Side-chain requirements of a nanobody directed at a TusA family sulfurtransferase

The target was a sulfurtransferase of the TusA family, a group of small sulfur-carrier proteins. The site comprised a helical face and the neighbouring strands and loops, and the binder was a 120-residue nanobody.

Target sequence: MEKINCLGEICPIPIIHLQKQIHKIQNGEVIMIITDHSCTLSSIKDFCKKHTFSYQSEEVITGVWEIEVYKTL

Starting nanobody: EVQLVESGGGLVQAGGSLRLSCAASGFTSDDNDSYWYRQAPGKEREWVAAILDDGFTAYADSVKGRFTISRDNSKNTVYLQMNSLKPEDTAVYYCNVVEQLGVYGKYTYWGQGTQVTVSS

Structure prediction before any mutation:
């Protein structure tokens, strides 16, 4: 699972990283985004809807999320 | 010490072109993502373009088709070619570089900015 450190990054930067990974996600790889900005959650939700991907988020400490993005089965 | 120096800004008439440069020094790796941002008076800084460490590029909708980001790794320089400039492109343009240090570490660097003014 590839992990992308987006701490301190605002929208749309985490989405740029996910756009780069679309082919990997389509091939069944799981990509993790690490963020401290809540707007990234909303942006990832929209990105997943657009590409028919799924996501799973976890707030691992207050204000920090780990978000797995993967191909919808 | 990492330093970023922007250049190439100036005054240009609408429809004209400019090429901005961001010369970098002091990096110890090629694993860098580079970005251009801009900030107009009274507005928040906004993202303009990205070139990631593997050459992937992305653009804000407002500049797609007019601006091109590129990198010359032999010169440690990132460029922003700006064509078909409009008065709304008037801003201070900032170079931003993020040096990745594995999963949990990164360094973020900013240049001083270069003024771009587009007259009608």
């Amino acid at each position: 699972m590839e992990k992308i450190n987006c701490l301190g990054e605002i929208c749309p930067i985490p989405i740029i990283h996910l756009q780069k990974q679309i082919h990997k996600i389509q091939n069944g790889e799981v990509i993790m985004i690490i963020t401290d900005h809540s707007c990234t959650l909303s942006s990832i939700k929209d990105f997943c809807k657009k590409h028919t991907f799924s996501y799973q988020s976890e707030e691992v400490i207050t204000g920090v999320w780990e978000i797995e993005v993967y191909k919808t089965l | 010490e990492v330093q970023l120096v922007e250049s190439g800004g100036g005054l240009v008439q609408a429809g004209g072109s400019l090429r901005l440069s961001c010369a970098a020094s002091g990096f110890t790796s090629d694993d860098n993502d580079s970005y251009w941002y801009r900030q107009a008076p009274g507005k928040e800084r906004e993202w303009v373009a990205a070139i990631l460490d593997d050459g992937f590029t992305a653009y804000a909708d407002s500049v797609k088709g007019r601006f091109t980001i590129s990198r010359d790794n032999s010169k440690n320089t990132v460029y922003l070619q700006m064509n078909s400039l409009k008065p709304e492109d008037t801003a201070v343009y900032y170079c931003n570089v993020v040096e990745q240090l594995g999963v949990y570490g990164k360094y973020t660097y900013w240049g001083q900015g270069t003024q771009v003014t587009v007259s009608s």

All structures and outcomes described here were computed, and none was measured. Residues are numbered sequentially along each chain, without an antibody numbering scheme.

In the starting model, the nanobody's Tyr35 (CDR1), Trp47 (framework) and CDR2 covered the target helix at Pro12, Ile13, Ile16, His17, Gln19 and Lys20. CDR3 reached the target's strand at Lys3 and Asn5 and its loop at Leu7 and Glu9. Each round applied substitutions to the nanobody and compared the result with the best design so far, the incumbent.

1. The first round combined L52S in CDR2 with K106R in CDR3. Leu52 had packed against target Ile16, His17 and Lys20, while Lys106 had lain along target Asn5 and Leu7, hydrogen-bonding to their backbone and forming a salt bridge with Glu9. The variant ranked far worse, and no reliable complex was predicted. Serine offers little nonpolar surface, and arginine keeps the charge but alters the hydrogen-bond geometry, so either could have been responsible.

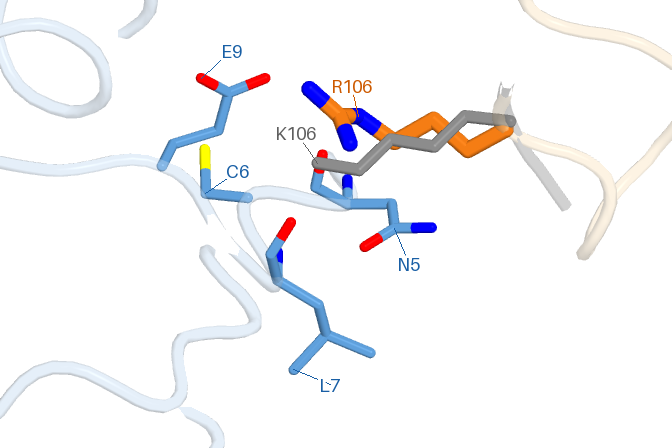
K106R laid onto the earlier pose beside target Asn5, Cys6, Leu7 and Glu9, with the old side chain gray, the new one orange and the target's residues blue. Only one of the repeated predictions is pictured each time, with dashes for its possible hydrogen bonds; only those that persist from model to model count as bonds in the text.

2. Y35L, D54W and Y104R came next. Tyr35 had rested on target Ile13 and hydrogen-bonded to His17, Asp54 had formed a salt bridge with target Lys20, and Tyr104 in CDR3 had only grazed target Lys3 and Asn5. The combination was predicted to be very harmful, leaving the binding mode uncertain. Leucine cannot supply the hydrogen bond, nor tryptophan the negative charge, which may explain the loss.

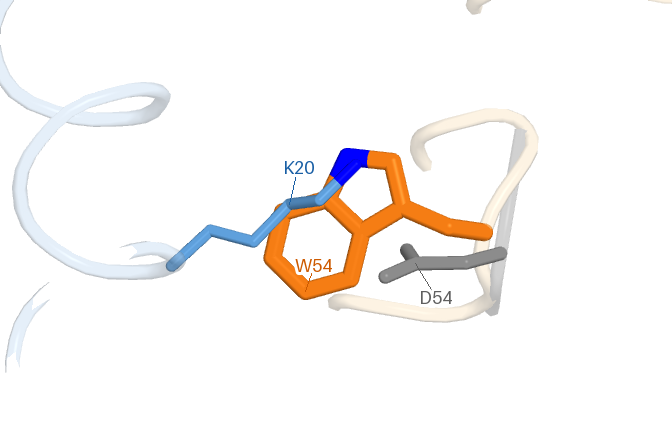
D54W laid onto the earlier pose, with target Lys20.

3. Q100Y and G105R altered CDR3 residues that had each brushed target Asn5. This variant ranked better and became the incumbent. Tyr100 lightly touched target Asn5 and His17, and Arg105 remained marginal at Asn5. Elsewhere, the binder's Tyr104 gained a hydrogen bond to target Lys3, while Trp47 lost its packing on target Pro12. The benefit may have been indirect, arising from a resettled loop.

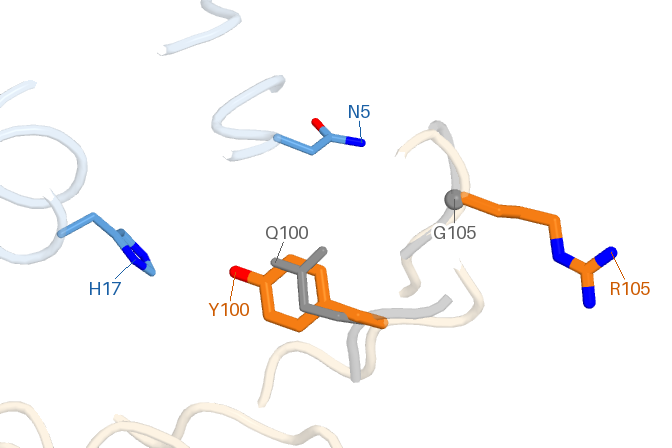
Q100Y and G105R near target Asn5 and His17.

4. A50K was paired with Y104L. Ala50 in CDR2 had sat against target Ile16, and Tyr104 now packed on target Ile34 besides bonding to Lys3. The design came out far behind in the prediction, without a dependable pose. A long, charged lysine probably fitted poorly against isoleucine, and leucine lacked the hydroxyl of Tyr104.

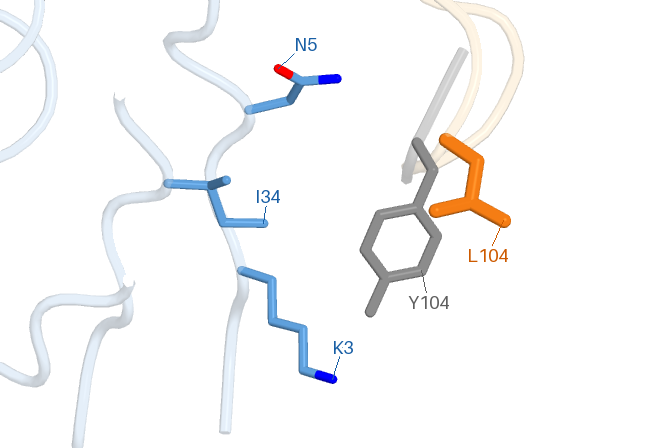
Y104L laid onto the earlier pose, with target Lys3, Asn5 and Ile34.

5. Y35K and D54S replaced the tyrosine that met target Ile13 and His17 and the aspartate paired with target Lys20. The variant scored far below the incumbent and could not be placed with confidence. Both substitutions made the binder more positive opposite a helix bearing a lysine, and the first also removed an aromatic ring from Ile13, a plausible double penalty.

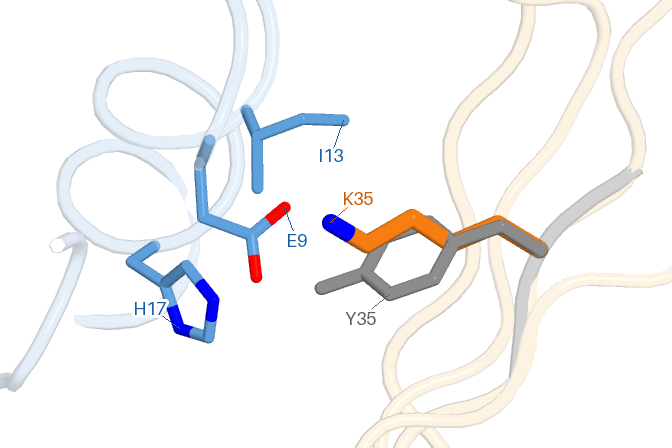
Y35K laid onto the earlier pose, with target Glu9, Ile13 and His17.

6. Within CDR2, L52E changed the leucine lying across target Ile16, His17 and Lys20, and D53R changed another salt-bridge partner of Lys20. The pair ranked far worse, and the complex was poorly defined. Glutamate presumably put a charge against Ile16, while arginine may have turned attraction to Lys20 into repulsion.

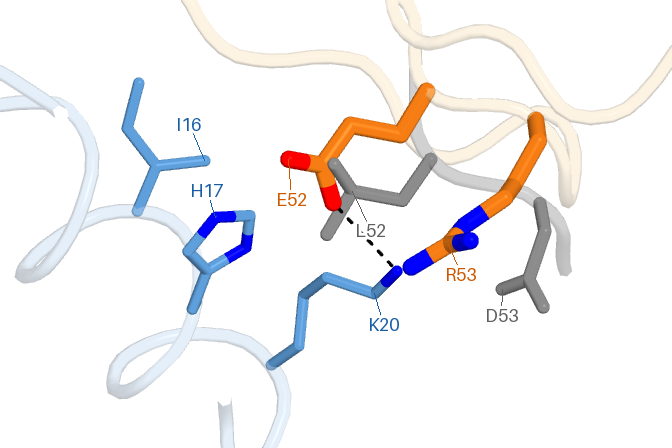
L52E and D53R beside target Ile16, His17 and Lys20.

7. Y35P and Y104F exchanged the tyrosines that had hydrogen-bonded to target His17 and Lys3, respectively. The modelled interface deteriorated and the pose shifted. Pro35 still touched target Ile13, but Phe104 held no steady contact. The binder's Asp33 took up a hydrogen bond to His17 while approaching the like-charged target Glu9, and its Tyr37 bonded to the backbone of target Cys11. Meanwhile Ala50 left target Ile16, Asp53 lost its salt bridge to target Lys20, and Asp54 stopped packing there. The tyrosines may therefore have helped to hold the binder in register.

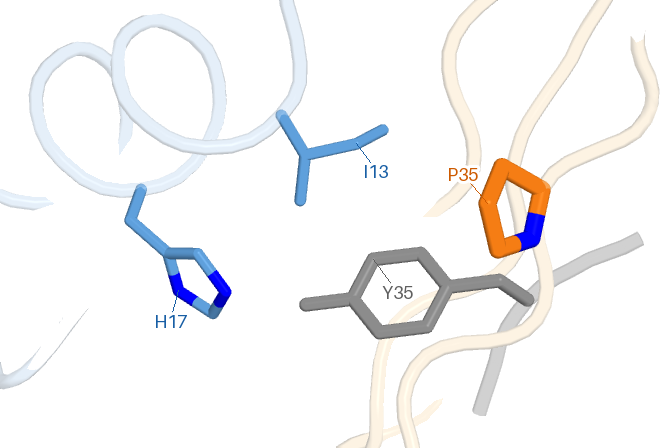
Y35P with target Ile13 and His17.

8. Y35M and Y104G addressed the same positions, where the rings had packed on target Ile13 and Ile34. The result came out far behind, with no trustworthy arrangement of the chains. Methionine can pack but cannot replace a hydroxyl, and glycine has no side chain, so both hydrogen bonds and some packing were probably forfeited.

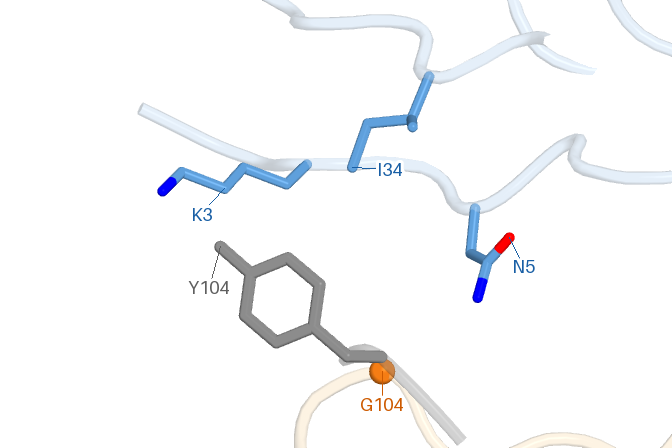
Y104G laid onto the earlier pose, with target Lys3, Asn5 and Ile34.

9. E99T, L101I and V103I all fell in CDR3. Glu99 and Leu101 had made no steady target contact, whereas Val103 had packed on target Lys3 and hydrogen-bonded through the backbone to Asn5. The variant ranked worse. None of the new residues engaged the target steadily, although the binder's Trp47 regained target Pro12. The larger isoleucine may have displaced position 103 from the strand, but its effect was not isolated.

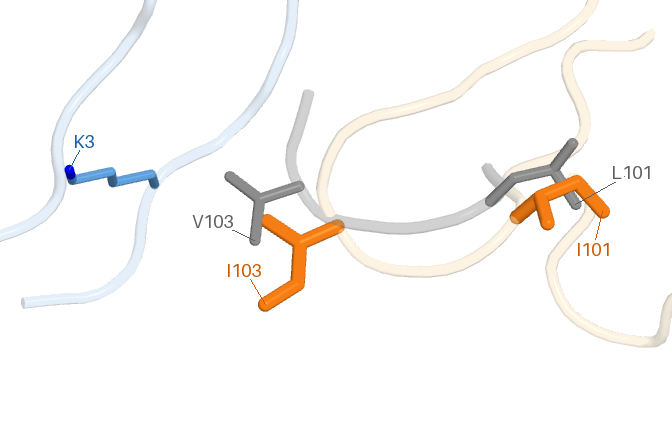
V103I and L101I, with target Lys3.

10. Y35H was combined with V98A. Tyr35 had spanned target Ile13 and His17, while Val98 in CDR3 had made only glancing contact with target Glu9. These substitutions were predicted to be strongly harmful, and no convincing pose emerged. Histidine is aromatic and can hydrogen-bond, but may have been too short here; alternatively, alanine may have loosened the base of CDR3.

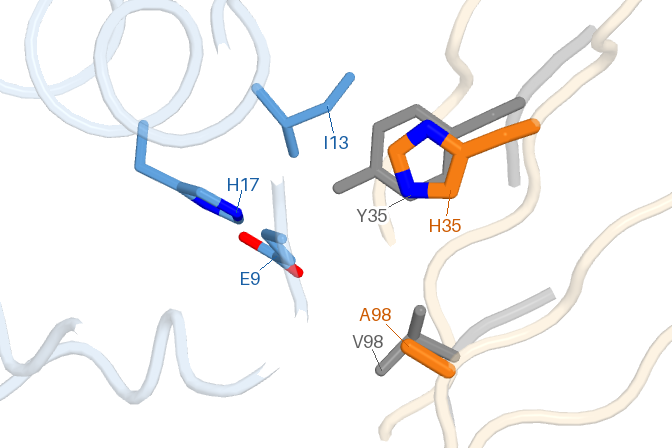
Y35H and V98A near target Glu9, Ile13 and His17.

11. Y35N, D54Y and A58R all faced the target helix, where Tyr35 had met Ile13 and His17, Asp54 had met Lys20, and Ala58 had packed on Ile16. The design scored far below the incumbent, its placement unresolved. Likely costs included a lost ring, a lost salt bridge and a bulky cation crowded against Ile16.

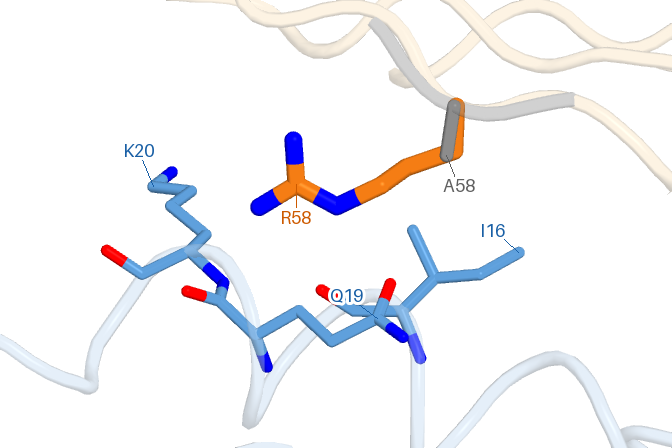
A58R laid onto the earlier pose, with target Ile16, Gln19 and Lys20.

12. F56I and V103T affected separate parts of the interface. Phe56 in CDR2 had covered target Ile16, Gln19 and Lys20, and Val103 had adjoined target Lys3 and Asn5. The variant ranked far worse and yielded no credible complex. Threonine nearly matches valine in shape, making the loss of the broad phenyl ring the more obvious suspect, though an unproven one.

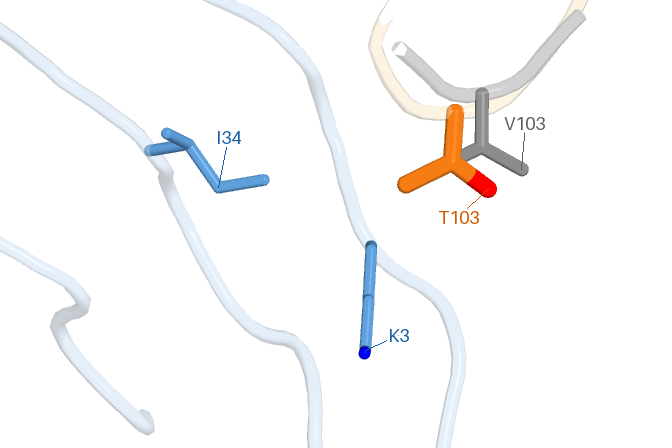
V103T with target Lys3 and Ile34.

13. G102D, V103S and R105G reworked CDR3. Gly102 had lacked steady contact, Val103 had engaged target Lys3 and Asn5, and Arg105 had skimmed Asn5. The modelled interface improved, and all three substitutions were carried forward. Ser103 preserved the valine's contacts, while Asp102 and Gly105 added backbone hydrogen bonds to Asn5. The binder's Tyr100 now packed on Asn5, and Tyr104 packed on target Leu7 and exchanged its bond to Lys3 for one to target Glu66. Smaller residues at 103 and 105 may have let the loop lie closer to the strand.

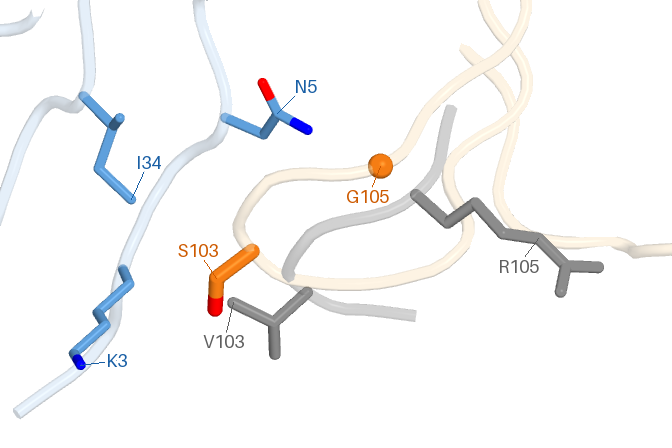
V103S and R105G beside target Lys3, Asn5 and Ile34.

14. E99T and L101I were tried again, this time without V103I and in the revised loop, where neither original residue touched the target steadily. The variant came out ahead in the prediction and became the incumbent. Thr99 and Ile101 also stayed off the target, so contacts did not explain the gain; their β-branched side chains may have steadied the loop. The contrast with round 9 cast suspicion on V103I, although the background had also changed.

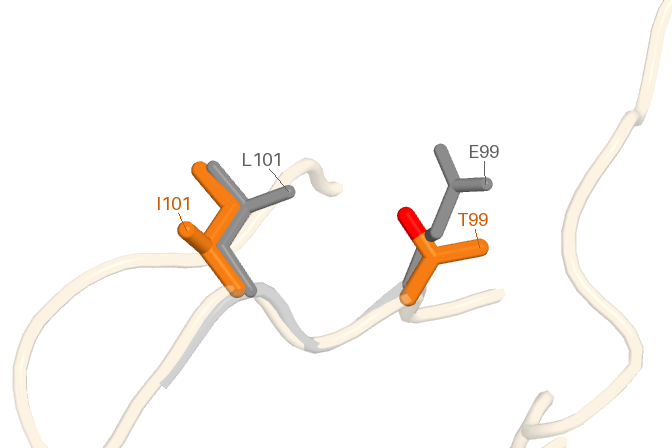
E99T and L101I, with no target residue close enough to be drawn.

15. L52F enlarged the residue packed on target Ile16, His17 and Lys20, and D54K reversed a charge paired with Lys20. The design scored far below the incumbent. Phe52 kept the leucine's partners, but Lys54 made no steady contact. The binder also lost the bond from Tyr35 to His17, the packing of Ala50 on Ile16 and the salt bridge from Asp53 to Lys20. New hydrogen bonds from Tyr100 to target Glu9 and, through the backbone, from Tyr104 to target Asn5 did not compensate. Charge repulsion, perhaps compounded by the larger ring, probably disturbed the fit on the helix.

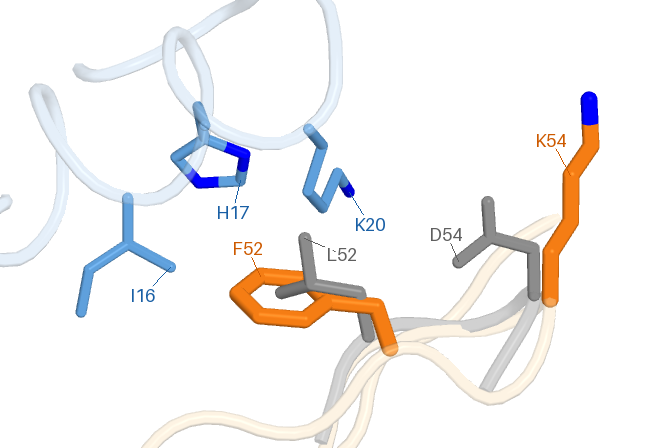
L52F and D54K with target Ile16, His17 and Lys20.

16. Y100Q removed the ring packed on target Asn5, and K106L replaced the lysine bound to target Asn5, Leu7 and Glu9. Together they were predicted to be very harmful, and the pose became indeterminate. Leucine has no amino group for the hydrogen bonds or the salt bridge, which suggested that nonpolar packing was insufficient here, although Y100Q may have contributed.

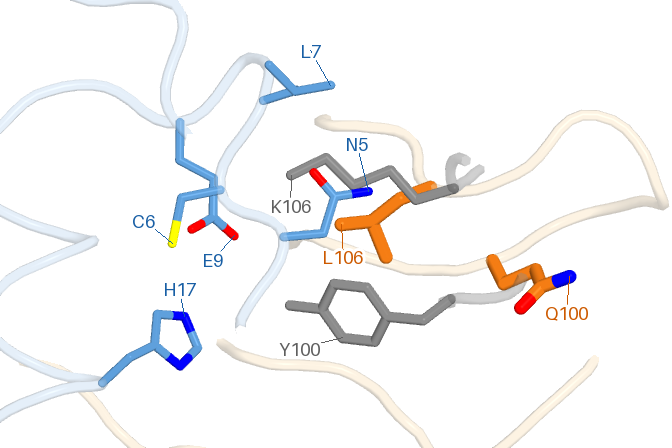
K106L and Y100Q near target Asn5, Cys6, Leu7, Glu9 and His17.

17. Y100Q, D102G and S103V restored starting residues at positions that had all contacted target Asn5, with Ser103 also packing on Lys3. The variant ranked far worse. Gln100 merely grazed Asn5, Gly102 lost steady contact, and Val103 kept the backbone bond but not the packing. The binder's Tyr35 also lost its bond to target His17. The reverted residues thus appeared to matter as a group, with effects extending to the helix.

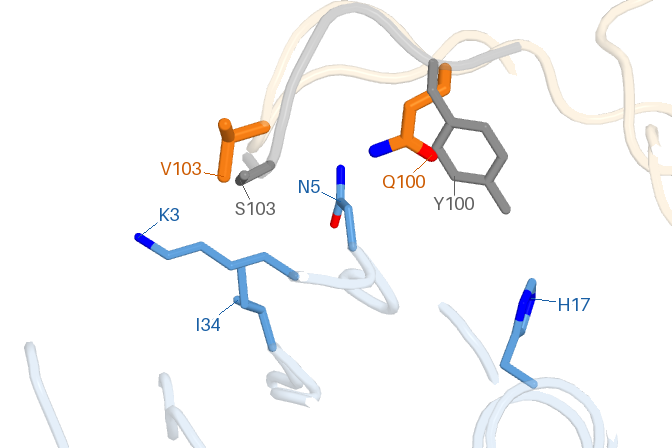
S103V and Y100Q near target Lys3, Asn5, His17 and Ile34.

The best design was that of round 14, which ranked far better than the start and had a confidently predicted interface. It carried E99T, Q100Y, L101I, G102D and V103S, all in CDR3.

Final nanobody: EVQLVESGGGLVQAGGSLRLSCAASGFTSDDNDSYWYRQAPGKEREWVAAILDDGFTAYADSVKGRFTISRDNSKNTVYLQMNSLKPEDTAVYYCNVVTYIDSYGKYTYWGQGTQVTVSS

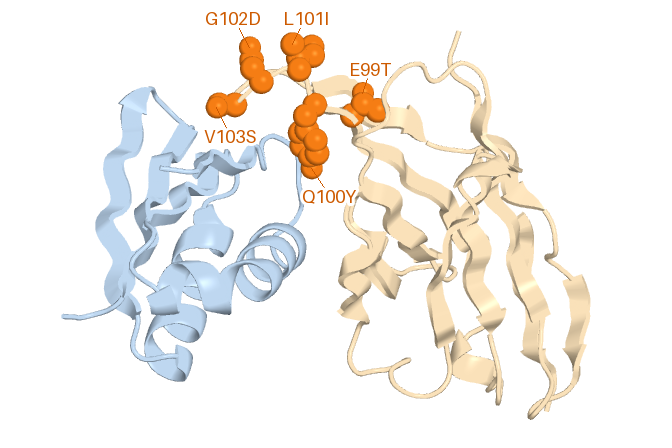
The final complex, with the target pale blue, the binder pale orange and side chains that differ from the start shown as orange spheres.

Because every round changed several residues, the preferences of single positions remained inferences. On the helix, the predictions favored nonpolar cover for target Ile13 and Ile16, supplied by the binder's Trp47, Leu52 and Phe56 with small alanines at 50 and 58. They also favored the binder's Tyr35, which both packed on Ile13 and bonded to target His17, and its Asp53 and Asp54 opposite target Lys20. The binder's Tyr37 added packing on target Ile10.

Along the strand and loop, the predictions favored a CDR3 making backbone hydrogen bonds to target Asn5 through Asp102, Ser103 and Gly105, supported by Tyr100 and by Thr99 and Ile101 away from the interface. Tyrosine at binder position 104 suited target Leu7, Ile34 and Glu66, and lysine at 106 suited the target's loop backbone and Glu9. They disfavored designs that placed charge against target Ile16, set cations opposite target Lys20, or replaced the binder's Tyr35, Tyr104 or Lys106, even with similar residues.